# Antibody mutations at a nitrite reductase interface

The target is the small subunit of nitrite reductase from Corynebacterium, or possibly one domain of it. The binder is an antibody Fv.

Target sequence: MTVTTATRTFTVCRAEELEENLGAGVLLPDGTQIALFRVPTGEPDRAGRMPDSTVFAVSNIDPYSGAAVISRGIVGEVDGEPTVASPLLKQRFSLSDGHSLEDADHRLAVYPVETSGGRILVRC

Starting design: VH: EVQLVQSGAEVKKPGASVKVSCKASGYTFTQHALHWVRQAPGQGLEWIGGIYVLLKETYYRRKFQGRVTMTADTSTSTVYMELSSLRSEDTAVYYCAREGIFNTGSYSGIGYWGQGTLVTVSS VL: DVQVTQSPSSLSASVGDRVTITCRSSQSILDDDGYNLLSWYLHKPGKAPQLLIYDASNRASGVPDRFSGSGSGTDFTLTISSLQPEDFATYYCLQNYDEIWTFGQGTKVEIK

Modelled complex:
């Protein structure tokens, strides 16, 4: 058995299919369950144009309960850091690096995202 | 706000190389490709190539293949375009440009441009 | 590679005129999801280009209603319904159907 690269890139959806601040659950072809969030970042510019958004991809699996529910979580912010709160027990996680704001023992896996031709690509 | 700030003007002799930088800010650098477009005096816009930072993929127009190299430095959020074996026909304003806009509903095409860098190739 | 050809290469018009510019691609640029991957740009000397229309028919934010795009597949049109003084510029179409992007040669719109 040869060791292959640990990373794969999957095209998951078009960016306009994501509503701002609402999670979308995605089952990747390798069986990984992820939650996608499109979150506005920053302030409107001087012309009043809304800030660009950032797309975050995290595990859909709540590390406290083991349930696949993070896509139903509520987006928030702590000190400029975008977060998601699990719908079950309300633990909060950073969308950027996945760490739990409640303790050091739990985290979400975070997956890098790039866009190409209006499509969202996730690297696992 | 999204900004693309390019390095300053360059004057080069034929046969030399030039490396133009484009520092990006106001967005997550790895989520969007950057492209380079030039305009020579009296000519139209010409796409040179693009770099997909996360994917580590580059694509170049055939006429530039072998003379152009695009690289990215994620620690400084900067893309570079190097053009070698310069000729007088390479005199142009070079623009970096970001693919995609999320805040206006545009998810393809070019929504953000750098200020341009004049490269002059003369003896 | 996909090539795009604009017509005309230049035109003269007066304020208030309806202006039509066409862009024809060498092959269909309608993707599998039903998007026509063509955009239109306005370019004035000394300034960066400005996006007007994306995905063939969608007006970018802040672009006046007098600009509209239409077409599908290989044939695309930019229309300016009533030309204004600030619209005298060079217009470009861009196809981004695949990894290699191509601009049209440009259409210069001049005051008569």
């Amino acid at each position: 058995m040869t060791v292959t690269t640990a990373t794969r890139t999957f095209t998951v959806c078009r960016a306009e299919e994501l509503e701002e601040n609402l999670g979308a659950g995605v089952l990747l072809p390798d069986g990984t369950q992820i939650a996608l969030f499109r979150v506005p970042t920053g302030e409107p510019d001087r012309a009043g144009r809304m800030p660009d958004s950032t797309v975050f991809a995290v595990s859909n699996i709540d590390p406290y309960s083991g349930a696949a529910v993070i896509s139903r979580g509520i987006v928030g912010e702590v000190d400029g850091e975008p977060t998601v709160a699990s719908p079950l027990l309300k633990q909060r996680f950073s969308l950027s690096d996945g760490h739990s704001l409640e303790d050091a023992d739990h985290r979400l896996a975070v997956y890098p995202v790039e866009t190409s031709g209006g499509r969202i690509l996730v690297r696992c | 706000e999204v900004q693309l700030v390019q390095s300053g003007a360059e004057v080069k002799k034929p046969g030399a190389s030039v490396k133009v930088s484009c520092k990006a800010s106001g967005y997550t650098f790895t989520q969007h490709a950057l492209h380079w477009v030039r305009q020579a005096p009296g000519q139209g816009l010409e796409w040179i190539g693009g770099i997909y930072v996360l994917l580590k993929e580059t694509y170049y127009r055939r006429k530039f293949q072998g003379r152009v190299t695009m690289t990215a430095d994620t620690s400084t959020s900067t893309v570079y375009m190097e053009l070698s074996s310069l000729r007088s026909e390479d005199t142009a304003v070079y623009y970096c440009a970001r693919e995609g806009i999320f805040n206006t509903g545009s998810y393809s095409g070019i929504g953000y441009w750098g200020q341009g860098t004049l490269v002059t190739v003369s003896s | 590679d996909v090539q795009v050809t604009q017509s005309p290469s230049s035109l003269s018009a007066s304020v208030g005129d309806r202006v039509t510019i066409t862009c024809r691609s060498s092959q269909s640029i309608l993707d599998d999801d039903g998007y026509n991957l063509l955009s239109w740009y306005l370019h004035k000397p000394g300034k960066a280009p400005q996006l007007l229309i994306y995905d063939a028919s969608n007006r970018a934010s802040g672009v006046p209603d007098r600009f509209s795009g239409s077409g599908s597949g290989t044939d695309f049109t930019l229309t300016i319904s009533s030309l204004q003084p600030e619209d005298f510029a060079t217009y470009y179409c861009l196809q981004n159907y695949d990894e290699i992007w191509t601009f049209g040669q440009g259409t210069k719109v001049e005051i008569k």

The site includes the target's strand from Val113 to Ser116, nearby strand residues such as Val55, the loop around Asp52, and helical Ala15 and Glu16. Binder residues are marked VH or VL, and numbering is sequential along each chain.

All structures and binding changes here are computed by a model, and none is measured. Each candidate is made from, and compared with, the best design so far, called the working design.

## VH Q31N

Q: In CDR-H1, VH Gln31 rests against target Val55 and Val113 and hydrogen-bonds to the Val55 backbone, while its own backbone bonds to Thr115. What happens with asparagine?

A: The candidate scores far below the starting design and is dropped. The model cannot place it reliably, so its contacts are unknown. Asparagine is one methylene shorter, and its amide may fall short of the target's backbone.

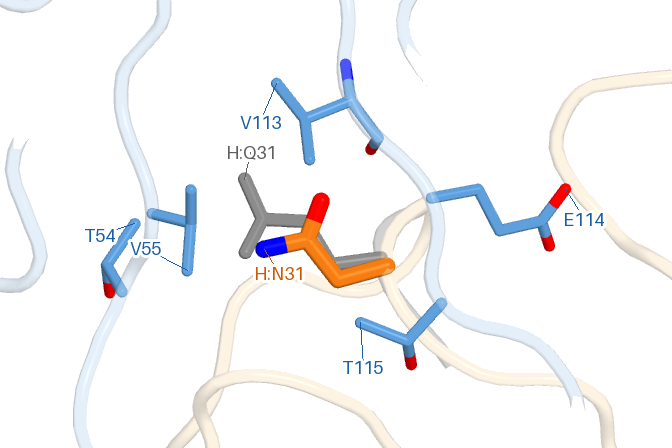
VH Q31N is overlaid on the earlier pose near target Val55 and Thr115, with the old side chain gray, the new one orange and target residues blue. Each close-up shows one of several predicted models, with close polar atoms joined by dashes; the discussion ignores those that don't recur across predictions.

## VH S108G

Q: VH Ser108 in CDR-H3 lies against target Gly117. What does removing its side chain do?

A: The mutation is predicted to be harmless, but brings no gain and is not kept. Glycine makes no lasting contact and some contacts elsewhere lapse, suggesting that the serine contributes little.

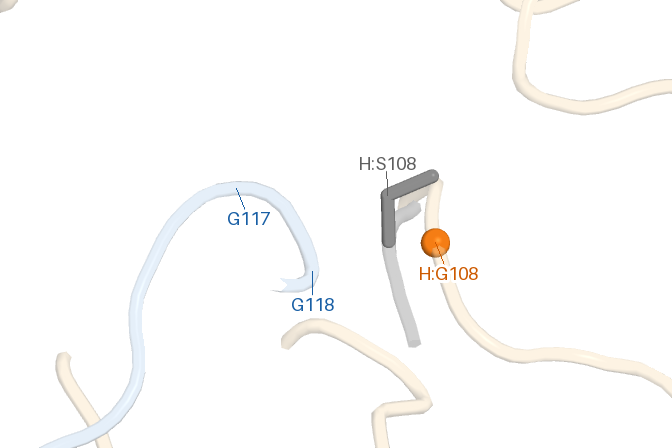
VH S108G is shown beside target Gly117 and Gly118.

## VH Y52Q + VH V53K

Q: In CDR-H2, VH Tyr52 covers target Glu114 and Ser116, and the VH Val53 backbone bonds to Glu114. How do glutamine and lysine fare?

A: The pair comes out level in the prediction, so the working design stays. Glutamine touches target Glu114 and hydrogen-bonds to Ser116, while lysine keeps the backbone bond. VH Phe102 loses contacts, perhaps offsetting any gain.

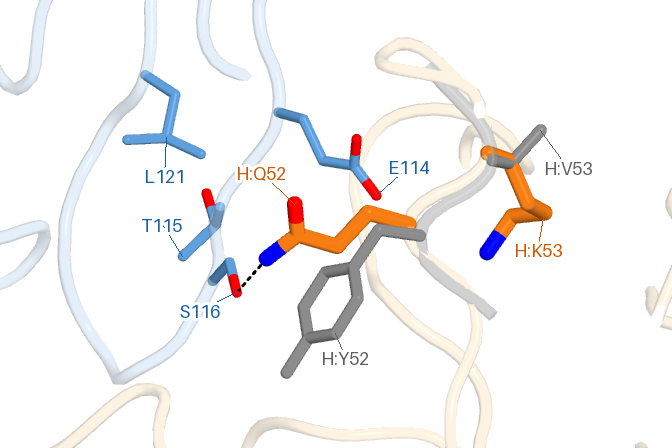
VH Y52Q + VH V53K appears with target Glu114, Ser116 and Leu121.

## VH Y52L

Q: What if VH Tyr52, lying over target Glu114 and Ser116, becomes leucine?

A: The modelled interaction gets stronger, and this becomes the working design. Leucine contacts target Glu114 and Leu121, and VH Ala33 gains a backbone bond with target Thr115. A smaller nonpolar side chain may suit Leu121 while letting CDR-H1 settle against the strand.

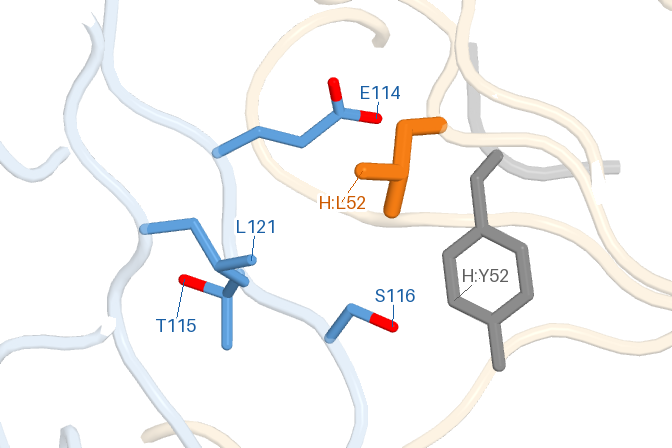
VH Y52L is drawn with target Glu114, Ser116 and Leu121.

## VH T30V

Q: VH Thr30 in CDR-H1 only grazes target Val113 and Glu114. What follows when valine replaces its hydroxyl with a methyl?

A: The candidate comes out far behind in the prediction and is set aside. Valine grazes the same residues, but VH Glu57 loses its hydrogen bond to target Thr9 and its salt bridge to Arg123. Local contacts do not explain this; the hydroxyl may support the loop's shape.

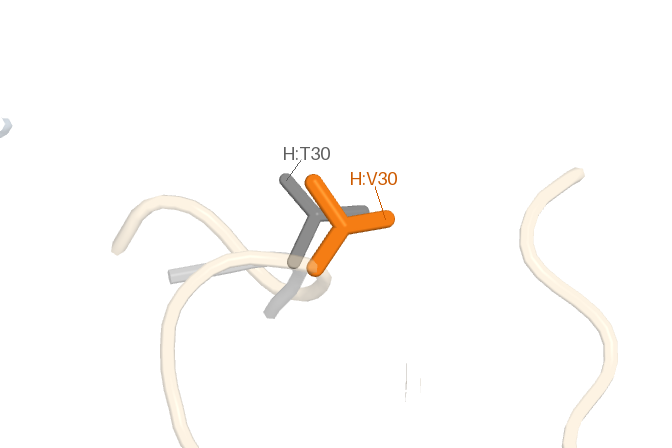
VH T30V is shown with no target residue near enough to draw.

## VH F29I

Q: VH Phe29, also in CDR-H1, has no consistent contact with the target. How does isoleucine compare?

A: It is predicted to be harmful and is not adopted. Isoleucine brushes target Glu114, while VH Gln31 loses its hold on target Val55. Phenylalanine here usually packs inside an antibody, so replacing it may shift the loop.

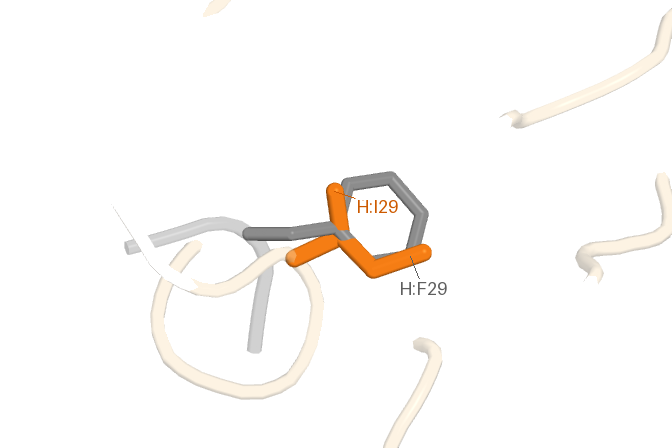
VH F29I appears without target residues, as none lies close enough.

## VH Q31L

Q: VH Gln31 now sits against target Thr54 and Val55, bonding to the backbones of Val55 and Thr115. What does leucine do here?

A: It scores below the working design, so glutamine stays. Leucine keeps the packing and the backbone pairing with target Thr115, but its side chain cannot hydrogen-bond to Val55. Together with the asparagine result, this suggests that both reach and an amide matter.

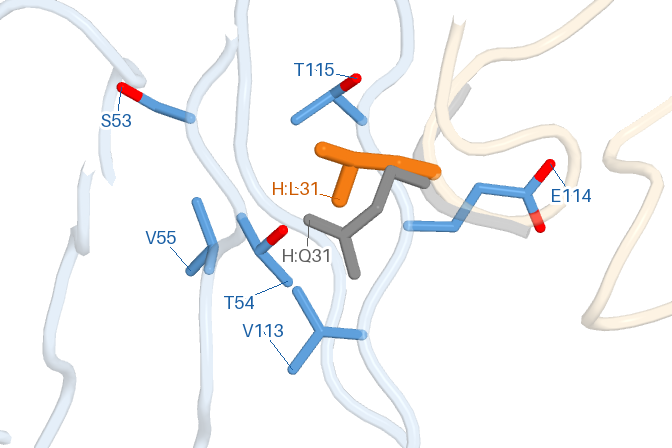
VH Q31L is shown among target Thr54, Val55 and Thr115.

## VH E99S

Q: VH Glu99 in CDR-H3 hydrogen-bonds to target Ser116 and the backbones of Gly117 and Gly118. What is the effect of serine?

A: The modelled interaction gets much weaker, and glutamate is retained. No dependable pose emerges. A carboxylate can accept hydrogen bonds from backbone NH groups in a turn, and serine probably lacks the length and charge to substitute.

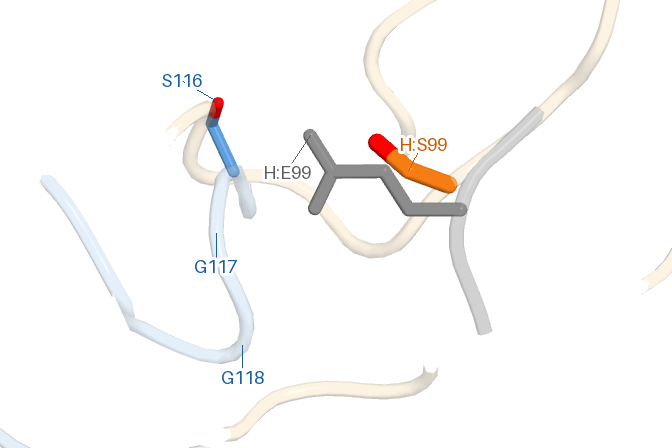
VH E99S is overlaid on the earlier pose beside target Ser116, Gly117 and Gly118.

## VH A33P

Q: VH Ala33 in CDR-H1 touches target Ser116 and pairs backbones with Thr115. How does proline fare?

A: The prediction is essentially unchanged, and alanine stays. Proline has no backbone NH and loses the bond, but lies against target Glu114, Thr115 and Ser116. The added packing may compensate.

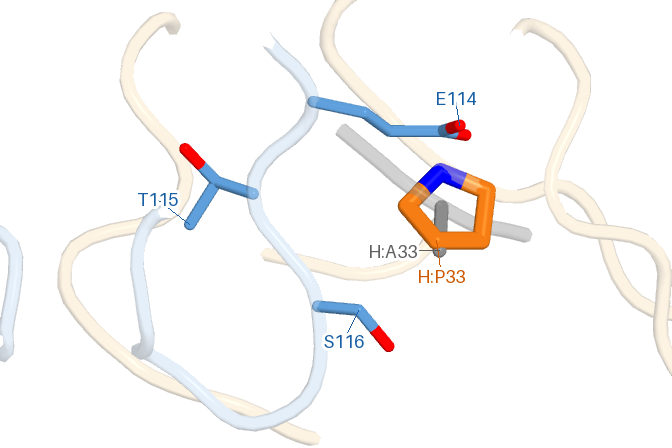
VH A33P is drawn with target Glu114, Thr115 and Ser116.

## VH L54G

Q: VH Leu54 in CDR-H2 leans on target Pro112 and bonds through its backbone to Glu114. What happens with glycine?

A: The candidate comes out ahead in the prediction and becomes the working design. The backbone bond survives, and neighboring VH Leu55 now reaches target Pro112 and Val113. VH Ala33 trades its bond with target Thr115 for one with Glu114. Glycine's flexibility may let the loop bring VH Leu55 onto this nonpolar surface.

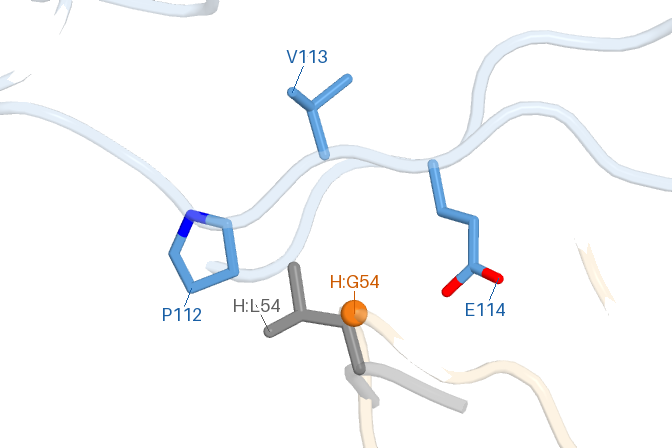
VH L54G appears beside target Pro112, Val113 and Glu114.

## VH S108R

Q: VH Ser108 still touches target Gly117. What does a long, positive arginine change?

A: It scores about level with the working design and is not kept. Arginine meets target Gly117 and Gly118 and forms a salt bridge with Glu16. However, VL Tyr35 loses its bond to target Glu16, and VL Asp31 its bridge to target Arg14, so the changes may cancel.

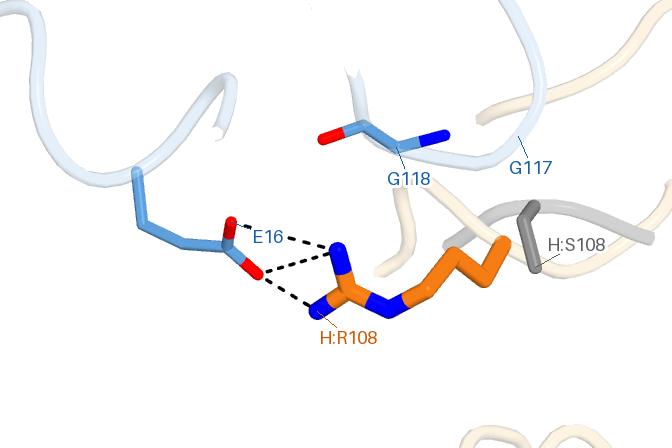
VH S108R is shown with target Glu16, Gly117 and Gly118.

## VH L52S

Q: VH Leu52 rests against target Glu114. How does a small, polar serine compare?

A: The mutation is predicted to be very harmful, and leucine stays. Serine hydrogen-bonds to target Glu114, but the VH Val53 backbone loses its bond to that residue. The hydroxyl apparently cannot replace the bulk that seats CDR-H2, even with new salt bridges elsewhere.

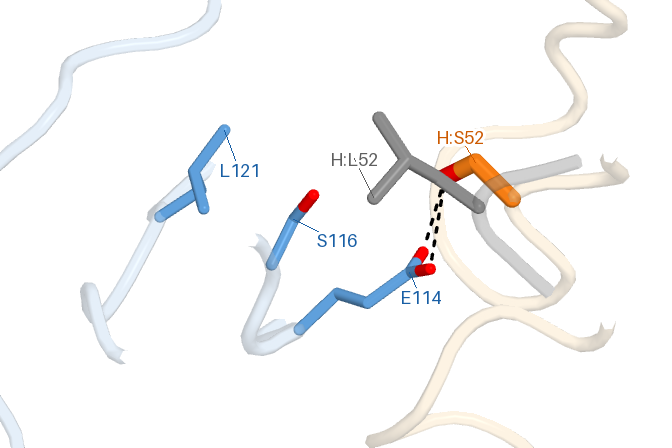
VH L52S is drawn near target Glu114, Ser116 and Leu121.

## VH L55W

Q: VH Leu55 in CDR-H2 nestles among target Pro112, Val113, Glu114, Leu121 and Arg123, and its backbone bonds to Glu114 and Arg123. What does tryptophan do?

A: The candidate scores far below the working design and is dropped. Tryptophan touches the same target residues plus Thr9, but loses the backbone bond to Arg123, and VH Glu57 no longer bonds to Thr9. The large ring probably displaces polar interactions around the patch.

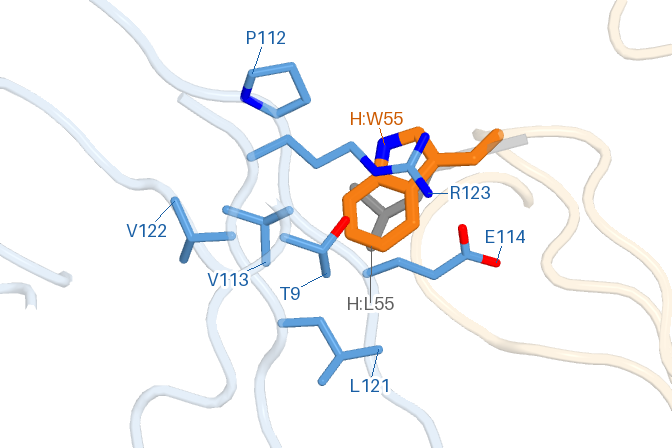
VH L55W appears among target Thr9, Pro112, Glu114, Leu121 and Arg123.

## VH V53T

Q: VH Val53 bonds to target Glu114 through its backbone. What changes with the similarly shaped threonine?

A: The modelled interaction holds steady, and valine remains. Threonine adds a side-chain bond to target Glu114, while VH Leu55 slips off target Val113. The new bond may only repay the cost of removing water from the hydroxyl.

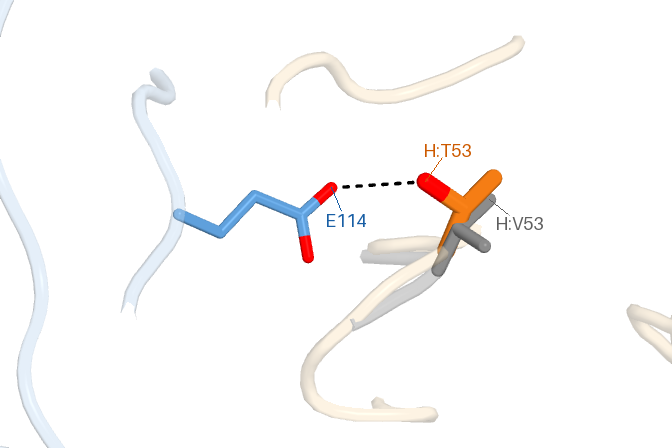
VH V53T is shown next to target Glu114.

## VH L52I + VL Y35N

Q: VH Leu52 contacts target Glu114, while VL Tyr35 in CDR-L1 lies against target Arg14 and hydrogen-bonds to Glu16. How do isoleucine and asparagine fare together?

A: They come out far behind in the prediction, and neither is kept. Isoleucine touches target Glu114, Ser116 and Leu121, whereas asparagine hardly reaches Arg14 and makes no bond to Glu16. Losing the tyrosine is a plausible cause, but the effects cannot be separated.

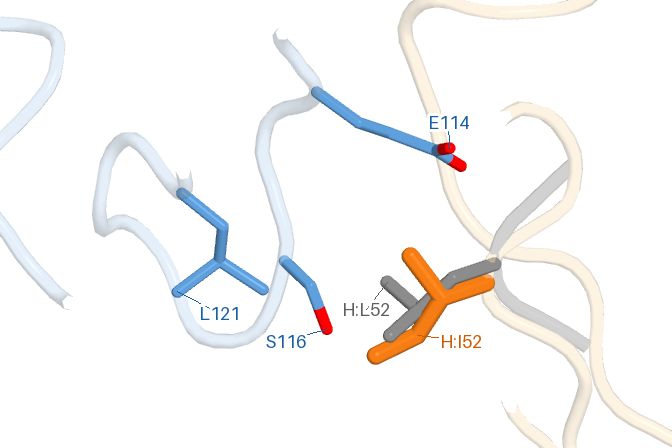
VH L52I is drawn with target Glu114, Ser116 and Leu121.

## VH L52M + VH T104S

Q: VH Leu52 lies against target Glu114, and VH Thr104 in CDR-H3 has no persistent target contact. What follows from methionine and serine?

A: The modelled interaction gets weaker, so the working design stands. Methionine touches target Glu114 and Ser116, and serine stays out of contact. These contacts do not explain the decline, and either mutation could be responsible.

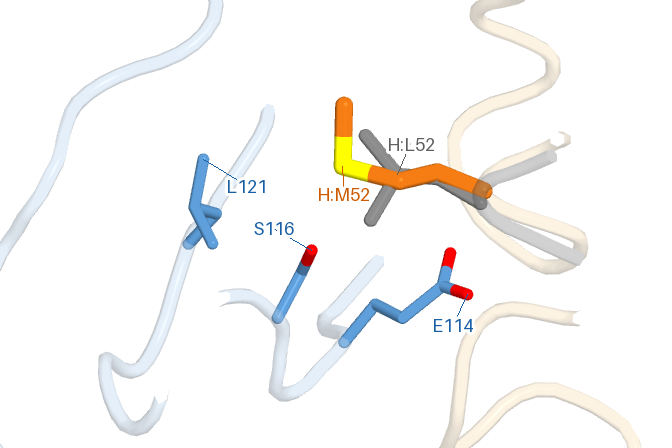
VH L52M appears beside target Glu114, Ser116 and Leu121.

## VH F29I + VH I101G

Q: Neither VH Phe29 in CDR-H1 nor VH Ile101 in CDR-H3 keeps contact with the target. What happens with isoleucine and glycine, respectively?

A: The pair is predicted to be helpful and is carried forward. Isoleucine just brushes target Glu114, and glycine target Asp52. Elsewhere, VH Glu1 gains a salt bridge to target Arg49, VH Gly26 pairs backbones with target Asp52, and VH His32 meets target Thr115, although some hydrogen bonds disappear. The loops may have resettled. VH F29I alone scores lower in an earlier background, but VH I101G is never tested alone, so the gain belongs to the pair.

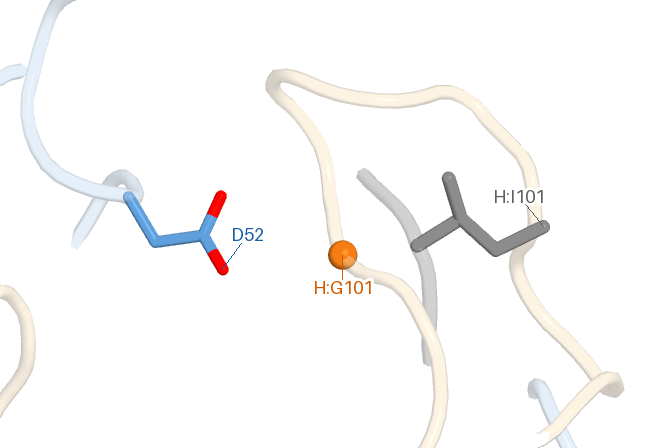
VH I101G is shown near target Asp52, with the old binder overlaid on the new pose.

## VH F29I + VH Y52L + VH L54G + VH I101G

The best design in the series carries these mutations. It scores far above the start in predicted binding, and its interface is modelled with confidence.

Final design: VH: EVQLVQSGAEVKKPGASVKVSCKASGYTITQHALHWVRQAPGQGLEWIGGILVGLKETYYRRKFQGRVTMTADTSTSTVYMELSSLRSEDTAVYYCAREGGFNTGSYSGIGYWGQGTLVTVSS VL: DVQVTQSPSSLSASVGDRVTITCRSSQSILDDDGYNLLSWYLHKPGKAPQLLIYDASNRASGVPDRFSGSGSGTDFTLTISSLQPEDFATYYCLQNYDEIWTFGQGTKVEIK

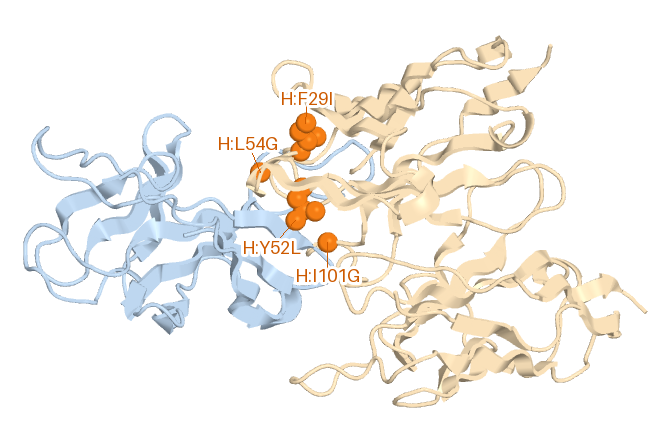
The whole final complex shows the target in pale blue, the binder in pale orange, and side chains that differ from the start as orange spheres.

## What this target wants from a binder

The predictions favor hydrogen bonds along the target from Glu114 to Gly118, supported by moderately sized nonpolar side chains. They prefer glutamine at VH 31 to reach the target's Val55 backbone, glutamate at VH 99 for its glycine turn, and leucines at VH 52 and VH 55 with glycine at VH 54.

Elsewhere in the final model, VH Phe102 fills a patch including target Ala15, Leu18 and Val55, VH Arg98 pairs with target Asp52, and VH Glu57 with target Arg123, though none of these is varied. VL Tyr35 appears worth keeping, and VH Ile29 with VH Gly101 is favored, both on evidence from paired mutations. VH 33, VH 53 and VH 108 tolerate the replacements tried, without gain.

The predictions argue against shortening VH Gln31 or VH Glu99, making VH 30 or VH 31 nonpolar, and placing serine at VH 52 or tryptophan at VH 55. They give little reward for an extra contact that displaces an existing one.